Nanobody mutants against the CobW C-terminal domain of MT0115

The target was the CobW C-terminal domain of MT0115, an uncharacterized protein from Mycobacterium tuberculosis.

Target sequence: VAIVEFSARRPFHPQRLHAAVDLLLDGVVRTRGRLWLANRPDQVMWLESAGGGLRVASAGKWLAAMAASEVAYVDLERRLFADLMWVYPFGDRHTAMTVLVCGADPTDIVNALNAAL

Starting nanobody, numbered sequentially along the chain: QVQLQESGGGLVQPGGSLRLSCAASGFTVGSYRMSWVRQAPGEGREWVSSITPGEGNTYYADSVKGRFTIARDNVKNTLYLLMDSLKSDDTAVYYCARLDPLEPSISWGQGTQVTVSS

Predicted complex (target, then binder):
């Protein structure tokens, strides 16, 4: 059993990510994290293992995608976190995920995820 | 258990210099995005500077750019903020922060007071 922690400041290509997810279903026990998808650049996408499969759903907007009036109502800790993460030109957009691997080679998992960027 | 301990604050005249330290334990400082954040009396927290994991790219708020330098020492597991050309506007409690994007979370130190007296 191994833990892979994957982070990126580039968006995933959705079709290539589907291929990586198919690999992730084979030899992976658990996956969770936030994704930045190229075809949904305003949305924080949440990926999580659930009931033997993977679920991807919107978890709100990146602060970089919000109008100033929207940002004003975001709680202080979330705004501060985004500010501390901020990198021009995409702001707080990022991918950060954890993959719990059993049976698969962790290097293959990292390579597949990198190939999807 | 993650701990962050700031030190090096104090009273300084305008134009003076200070070096803040943040001793870290329970994690490796080079493996996380580390930041300095400050809070003046009656105000919200203001981001000052960050250093990225691994490569150590540095970023600064416009208000401190050219005057402050963030650095880290992976052997001592310590984060630094070198402050030059201090102004009264720099008076604040300075906090060391570790960002964990995976939880996500921010871990904070206790803060160290910097006072720039005119």
């Amino acid at each position: 059993v191994a833990i892979v922690e994957f982070s990126a400041r580039r968006p995933f290509h959705p079709q290539r990510l589907h291929a990586a997810v198919d690999l992730l279903l084979d030899g992976v026990v658990r996956t969770r994290g936030r994704l930045w998808l190229a075809n949904r650049p305003d949305q924080v996408m949440w990926l999580e293992s659930a009931g033997g499969g993977l679920r991807v759903a919107s978890a709100g907007k990146w602060l970089a995608a919000m109008a100033a009036s929207e940002v004003a109502y975001v709680d202080l800790e979330r705004r501060l976190f985004a500010d501390l993460m901020w990198v021009y030109p995409f702001g707080d957009r990022h991918t950060a995920m954890t993959v719990l691997v059993c049976g698969a080679d962790p290097t293959d998992i990292v390579n597949a995820l990198n190939a999807a960027l | 258990q993650v701990q962050l301990q700031e030190s090096g604050g104090g009273l300084v005249q305008p134009g003076g210099s200070l070096r803040l330290s943040c001793a870290a334990s329970g994690f490796t400082v080079g493996s996380y995005r580390m930041s300095w954040v400050r809070q003046a009396p009656g105000e919200g927290r203001e981001w000052v500077s960050s250093i990225t994991p691994g490569e150590g790219n540095t970023y600064y708020a416009d208000s401190v750019k050219g005057r402050f330098t963030i650095a880290r020492d992976n052997v001592k597991n310590t984060l630094y903020l070198l402050m030059d050309s201090l102004k009264s506007d720099d008076t604040a409690v300075y906090y060391c922060a570790r960002l964990d994007p995976l939880e996500p979370s921010i871990s904070w130190g206790q803060g160290t007071q910097v006072t720039v007296s005119s």

All structures, and every gain or loss in binding, were computed predictions that no experiment checked.

1. The first mutant carried P104Q in the binder's CDR3. The starting design could not be placed reliably on the target, so P104 had no known partners. The predicted effect was neutral, and the starting sequence remained the working design. Q104 lay against target R34 and F81, which suggested that a long side chain could reach this patch but that a neutral amide gained little there.

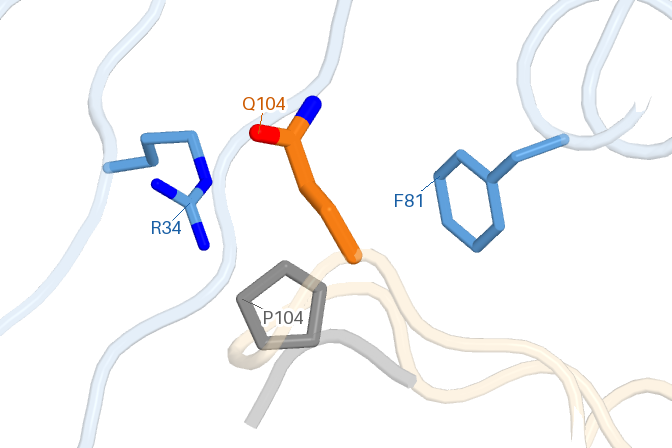
P104Q with target R34 and F81, showing the old side chain in gray, the new one in orange and the target's residues in blue. The close-ups each come from a single predicted structure, whose polar contacts are dashed; some don't hold up in repeat predictions, and the text doesn't count them.

2. Three CDR3 mutations, L99I, D100Y and I106Y, were made together, all at positions without established contacts. The mutant underperformed the working design in silico and was dropped. It had no dependable binding position. Two added aromatic rings offered more surface to bury, but there were no contacts to show which mutation did the harm.

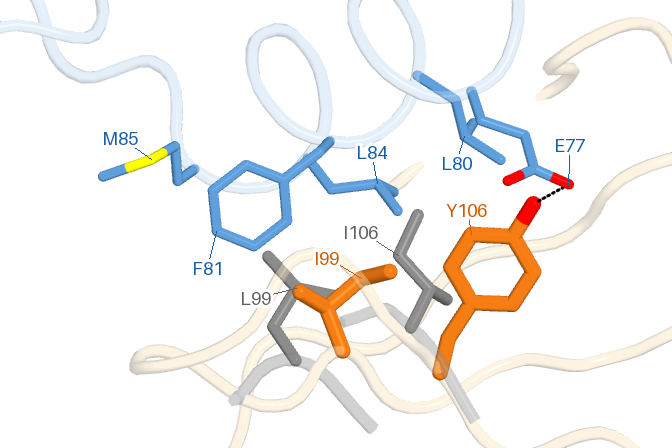
I106Y and L99I with target E77, L80, F81, L84 and M85.

3. N57D in CDR2 was combined with E103D and P104N in CDR3, adding one acid, shortening another and removing a proline ring. The partners of the old residues were unknown. By the model, this mutant was less likely to bind, and it was set aside. Its placement stayed uncertain, leaving the loss unexplained.

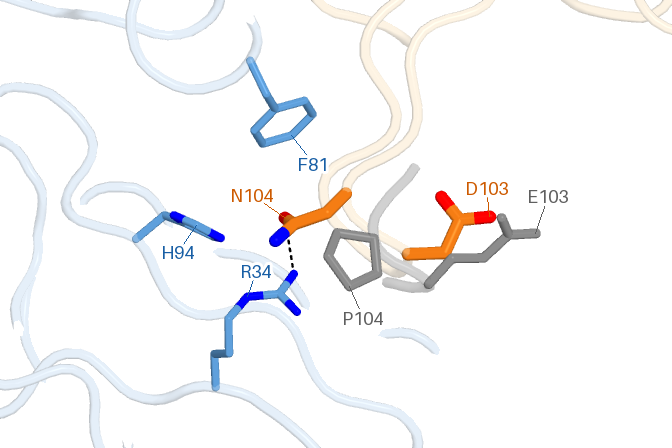
P104N and E103D near target R34, F81 and H94.

4. S105T added a methyl group to a CDR3 serine that had no assigned contact. The predicted effect was negative, so serine stayed. T105 could not be located reliably against the target either. A beta-branched side chain may have altered the shapes available to the loop, though no contact supported that idea.

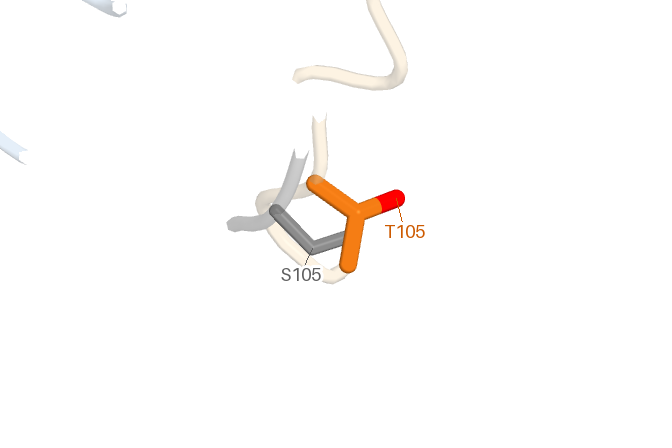
S105T, with no target residue close enough to be drawn.

5. D100V replaced a CDR3 aspartate, whose partners were undefined, with a small hydrophobic residue. The mutation was predicted to destabilize the complex and was not kept. No clear binding arrangement emerged. Both mutants lacking D100 had fared worse, hinting that its charge or its influence on loop shape was useful.

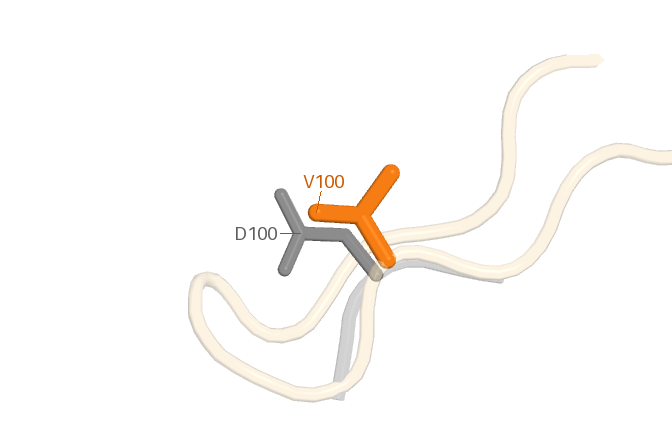
D100V, with no target residue within drawing range.

6. This mutant altered all three binder loops, with R33I in CDR1, S50M in CDR2 and P101Y in CDR3. None of the original residues had a reliable target contact. It underperformed in silico, and the working design was unchanged. The more hydrophobic surface still found no definite place on the target, and the effects of the three mutations could not be separated.

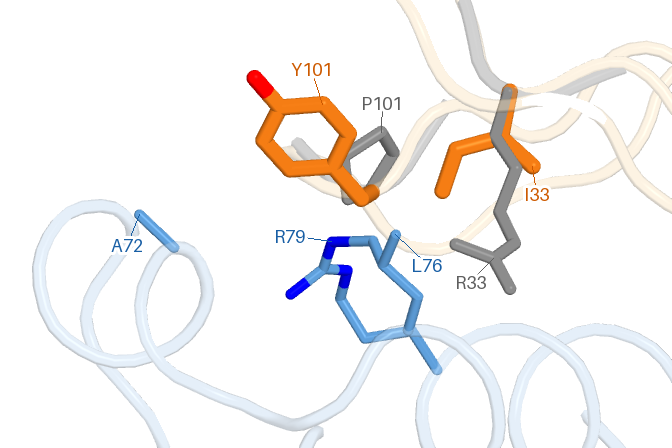
R33I and P101Y with target A72, L76 and R79, the old binder overlaid on the new pose.

7. S105V exchanged the hydroxyl-bearing CDR3 serine, still without a known partner, for a branched nonpolar residue. The model made this mutant less likely to bind, and it was discarded. Its position on the target was unresolved. Threonine had kept the hydroxyl and also lost ground, so branching or bulk seemed a likelier cause than lost polarity in this background.

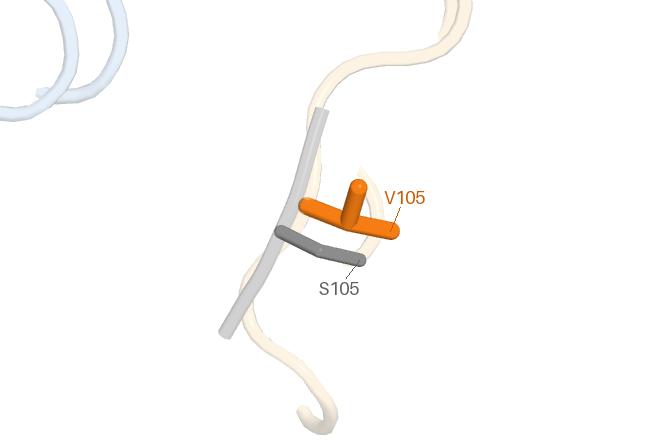
S105V, with no target residue near enough to appear.

8. L99F put an aromatic ring in place of a CDR3 leucine whose contacts were undetermined. The predicted effect was negative, and leucine was retained. F99 had no trustworthy contacts to explain the result, although greater hydrophobic bulk at this position was evidently not enough to settle the binder.

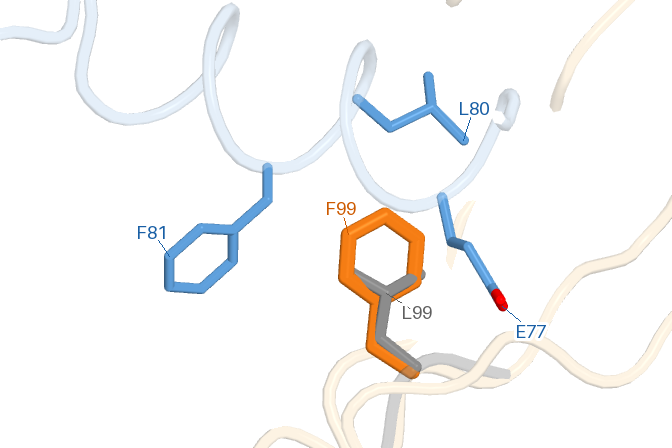
L99F with target E77, L80 and F81, the old binder superimposed on the new pose.

9. R33D reversed the charge of a CDR1 residue that had no defined partner. The mutant outperformed the starting sequence in silico and became the working design. D33 made no consistent contact with the target, so direct interactions did not explain the gain. The target surface carried several arginines, including R9 near this position, and replacing a positive side chain with a short acidic one may have eased repulsion.

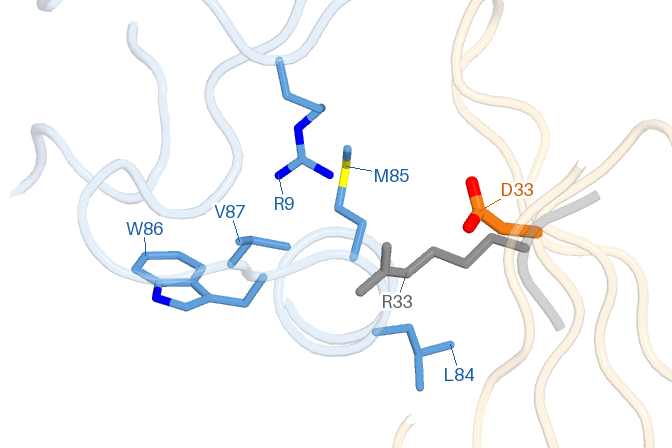
R33D with target R9, L84, M85, W86 and V87.

10. P104E changed the CDR3 proline that, in the new working design, rested against target R34 and F81. The modelled interface improved greatly, and the mutation was carried forward with R33D. E104 kept both contacts, reached target H94 and formed salt bridges with target R34 and R78. Nearby, binder L102 gained a backbone hydrogen bond to target R34, and binder E103 paired with target R32. Charge matching with the arginines probably outweighed the unfavorable closeness of E104 to target D92. The neutral result for the similarly shaped glutamine fitted this reading, though that mutant had still carried R33.

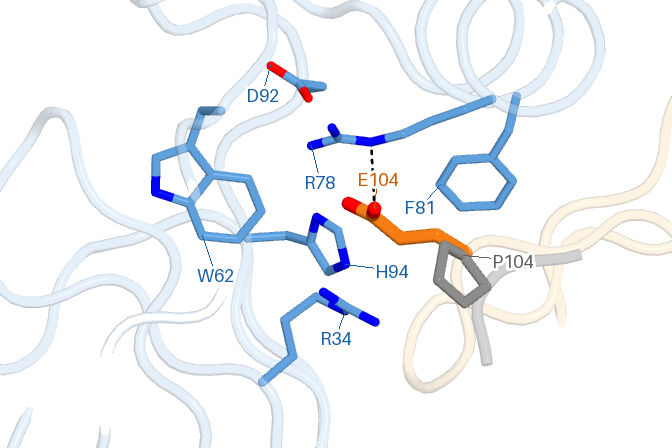
P104E among target R34, W62, R78, F81, D92 and H94.

11. D33M in CDR1 was combined with P101S and E104Y in CDR3. D33 had no persistent partner, P101 made a backbone hydrogen bond to target H94 and touched A96, and E104 held the salt bridges to target R34 and R78. The mutant performed about as well as the working design in silico and was not adopted. M33 leaned on target M85, while S101 hydrogen-bonded to target H94 and made a backbone hydrogen bond to R34. Y104 lay against target R34, R78 and F81, with a hydrogen bond to R78. Among other shifts, binder S31 replaced Y32 as a hydrogen-bond partner of target E5. The new interactions appeared to balance the lost salt bridges.

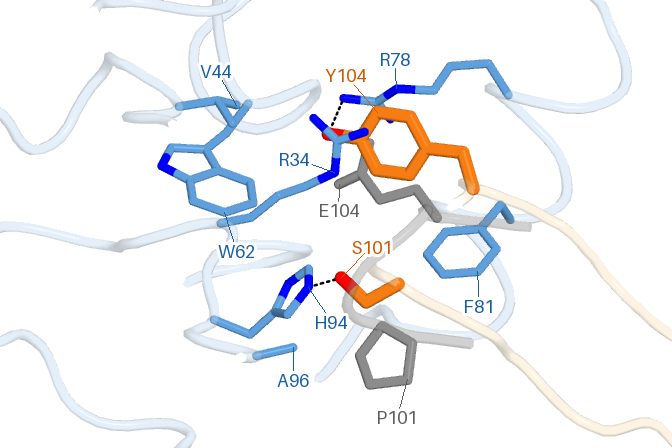
E104Y and P101S with target R34, V44, W62, R78, F81, H94 and A96.

12. E104Y was next made alone, replacing the glutamate that bridged target R34 and R78 and touched F81 and H94. The modelled interface deteriorated sharply, and the working design kept E104. The tyrosine again contacted target R34, R78 and F81, but without the hydrogen bond to R78. Binder D33 gained a salt bridge to target R9, while framework residues V37 and W108 lost contact with target L84 and L80, respectively. Ring packing alone apparently could not repay the loss of the glutamate's charge pairs, implying that D33M, P101S or both had compensated in mutant 11.

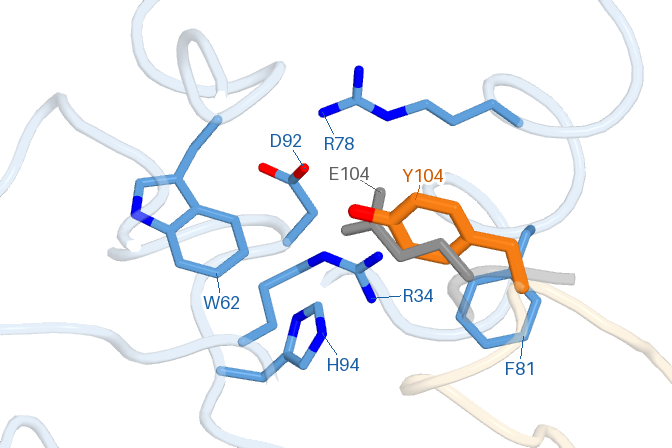
E104Y with target R34, W62, R78, F81, D92 and H94.

13. L102V shortened a CDR3 leucine that sat against target G33, W46 and A96 and made a backbone hydrogen bond to R34. Predicted binding was essentially unchanged, and leucine stayed. V102 preserved the hydrogen bond and the contacts with W46 and A96, and touched target M97 instead of G33. Either aliphatic side chain seemed adequate for this hydrophobic patch, and the backbone interaction did not require leucine.

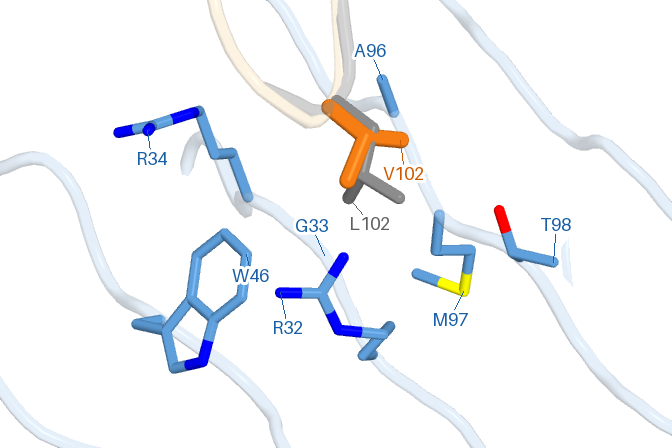
L102V with target R32, G33, R34, W46, A96, M97 and T98.

14. N57S placed a smaller polar residue at a CDR2 position that had no lasting contact with the target. By the model, the mutant was about equally likely to bind, and it was not taken forward. S57 also stayed unengaged, which probably explained the indifference. Elsewhere, binder P101 picked up a contact with target M85, and binder Y32 lost its hydrogen bond to target E5.

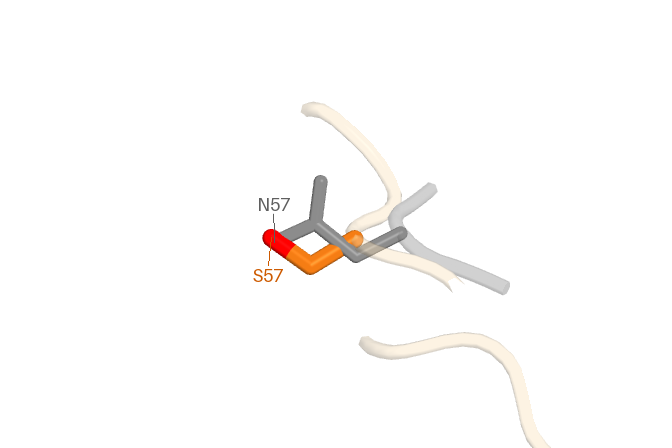
N57S, with no target residue close enough to be shown.

15. Y59L in CDR2 was made together with P101S and E104Y. Y59 had no regular partner, P101 contacted target H94 and A96, and E104 was paired with target R34 and R78. The combination was predicted to stabilize the complex, and all three mutations entered the working design. L59 only grazed target W86 and V87. As in mutant 11, S101 hydrogen-bonded to target H94 and made a backbone hydrogen bond to R34, while Y104 lay against target R34, R78 and F81 and hydrogen-bonded to R78. Binder S31 and Y32 also settled against target E5, with S31 adding a hydrogen bond. Both mutants that tolerated Y104 contained S101, suggesting that serine helped the loop seat the ring. Neither P101S nor Y59L was tested alone, however, so the gain belonged to the combination.

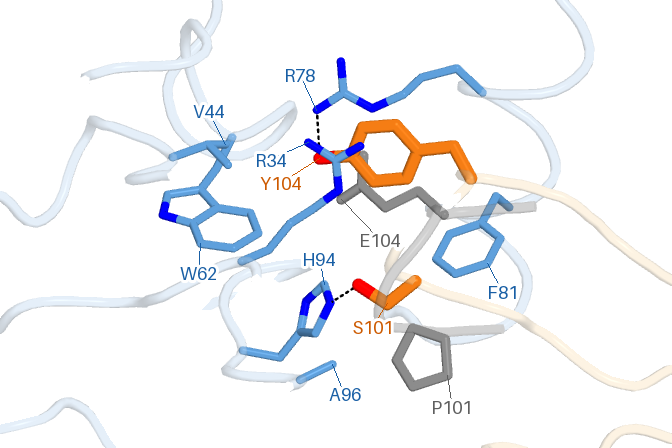
E104Y and P101S beside target R34, V44, W62, R78, F81, H94 and A96.

16. S105T was tried again, now at a serine that lightly brushed target E77 and F81. The predicted effect was neutral, and the working design kept serine. T105 made the same marginal contacts. Binder S35 gained a hydrogen bond to the backbone of target L84 and binder L59 pressed against target V87, while packing was lost between binder S31 and target E5 and between binder L102 and target W46. These shifts may have cancelled out. The contrast with mutant 4 suggested that the cost of threonine depended on the surrounding sequence.

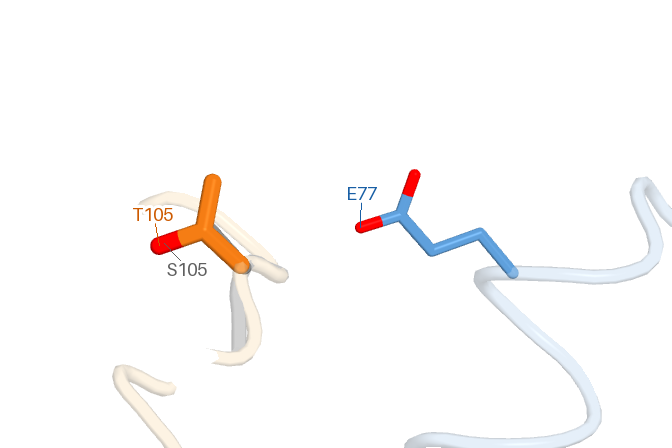
S105T beside target E77.

17. S101I replaced the CDR3 serine that touched and hydrogen-bonded to target H94 and made a backbone hydrogen bond to R34. The mutant underperformed by a wide margin in silico and was rejected. I101 kept the backbone bond and still touched H94, but the hydrogen bond to the histidine was gone. In CDR1, S31 and Y32 both lost their hydrogen bonds to target E5. The missing hydroxyl, the added bulk or both probably disturbed the fit of the two loops.

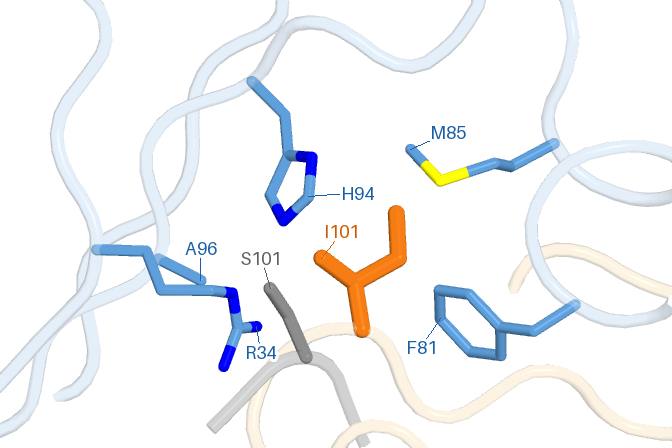
S101I with target R34, F81, M85, H94 and A96.

The best design overall was mutant 15, which differed from the start by R33D, Y59L, P101S and P104Y. It far outperformed the starting nanobody in silico, and its interface was modelled with confidence.

Final sequence: QVQLQESGGGLVQPGGSLRLSCAASGFTVGSYDMSWVRQAPGEGREWVSSITPGEGNTLYADSVKGRFTIARDNVKNTLYLLMDSLKSDDTAVYYCARLDSLEYSISWGQGTQVTVSS

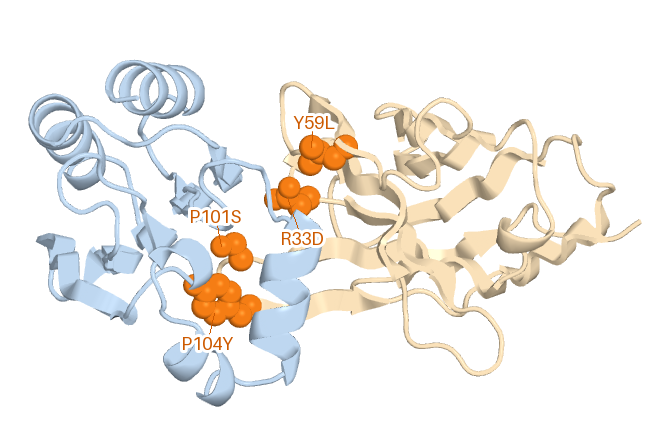
The whole final complex, with the target in pale blue, the binder in pale orange and the side chains that differ from the start as orange spheres.

The predictions favored a binder whose CDR3 carried most of the interface, matching both the target's arginines and its hydrophobic patches. Aliphatic L99 and I106 together covered the target helix bearing L80, F81, L84 and M85. Framework W47 and W108 also met L84, and binder S50 hydrogen-bonded to its backbone. At binder position 102, leucine or valine suited target W46 and A96. Acidic residues faced the arginines in the final model, with binder D33 paired to target R9 and binder E103 to target R32. Binder S31 and Y32 supplied hydrogen bonds to target E5, and binder P53 rested on target S7.

At binder position 104, facing target R34, R78 and F81, the predictions favored either glutamate or a tyrosine accompanied by a small, hydrogen-bonding serine at 101. They disfavored arginine at 33 relative to aspartate, isoleucine in place of S101, and tyrosine at 104 while 101 was still proline. Making the loops more hydrophobic did not help the starting design, and conservative mutations at the peripheral positions 57 and 105 brought no predicted gain.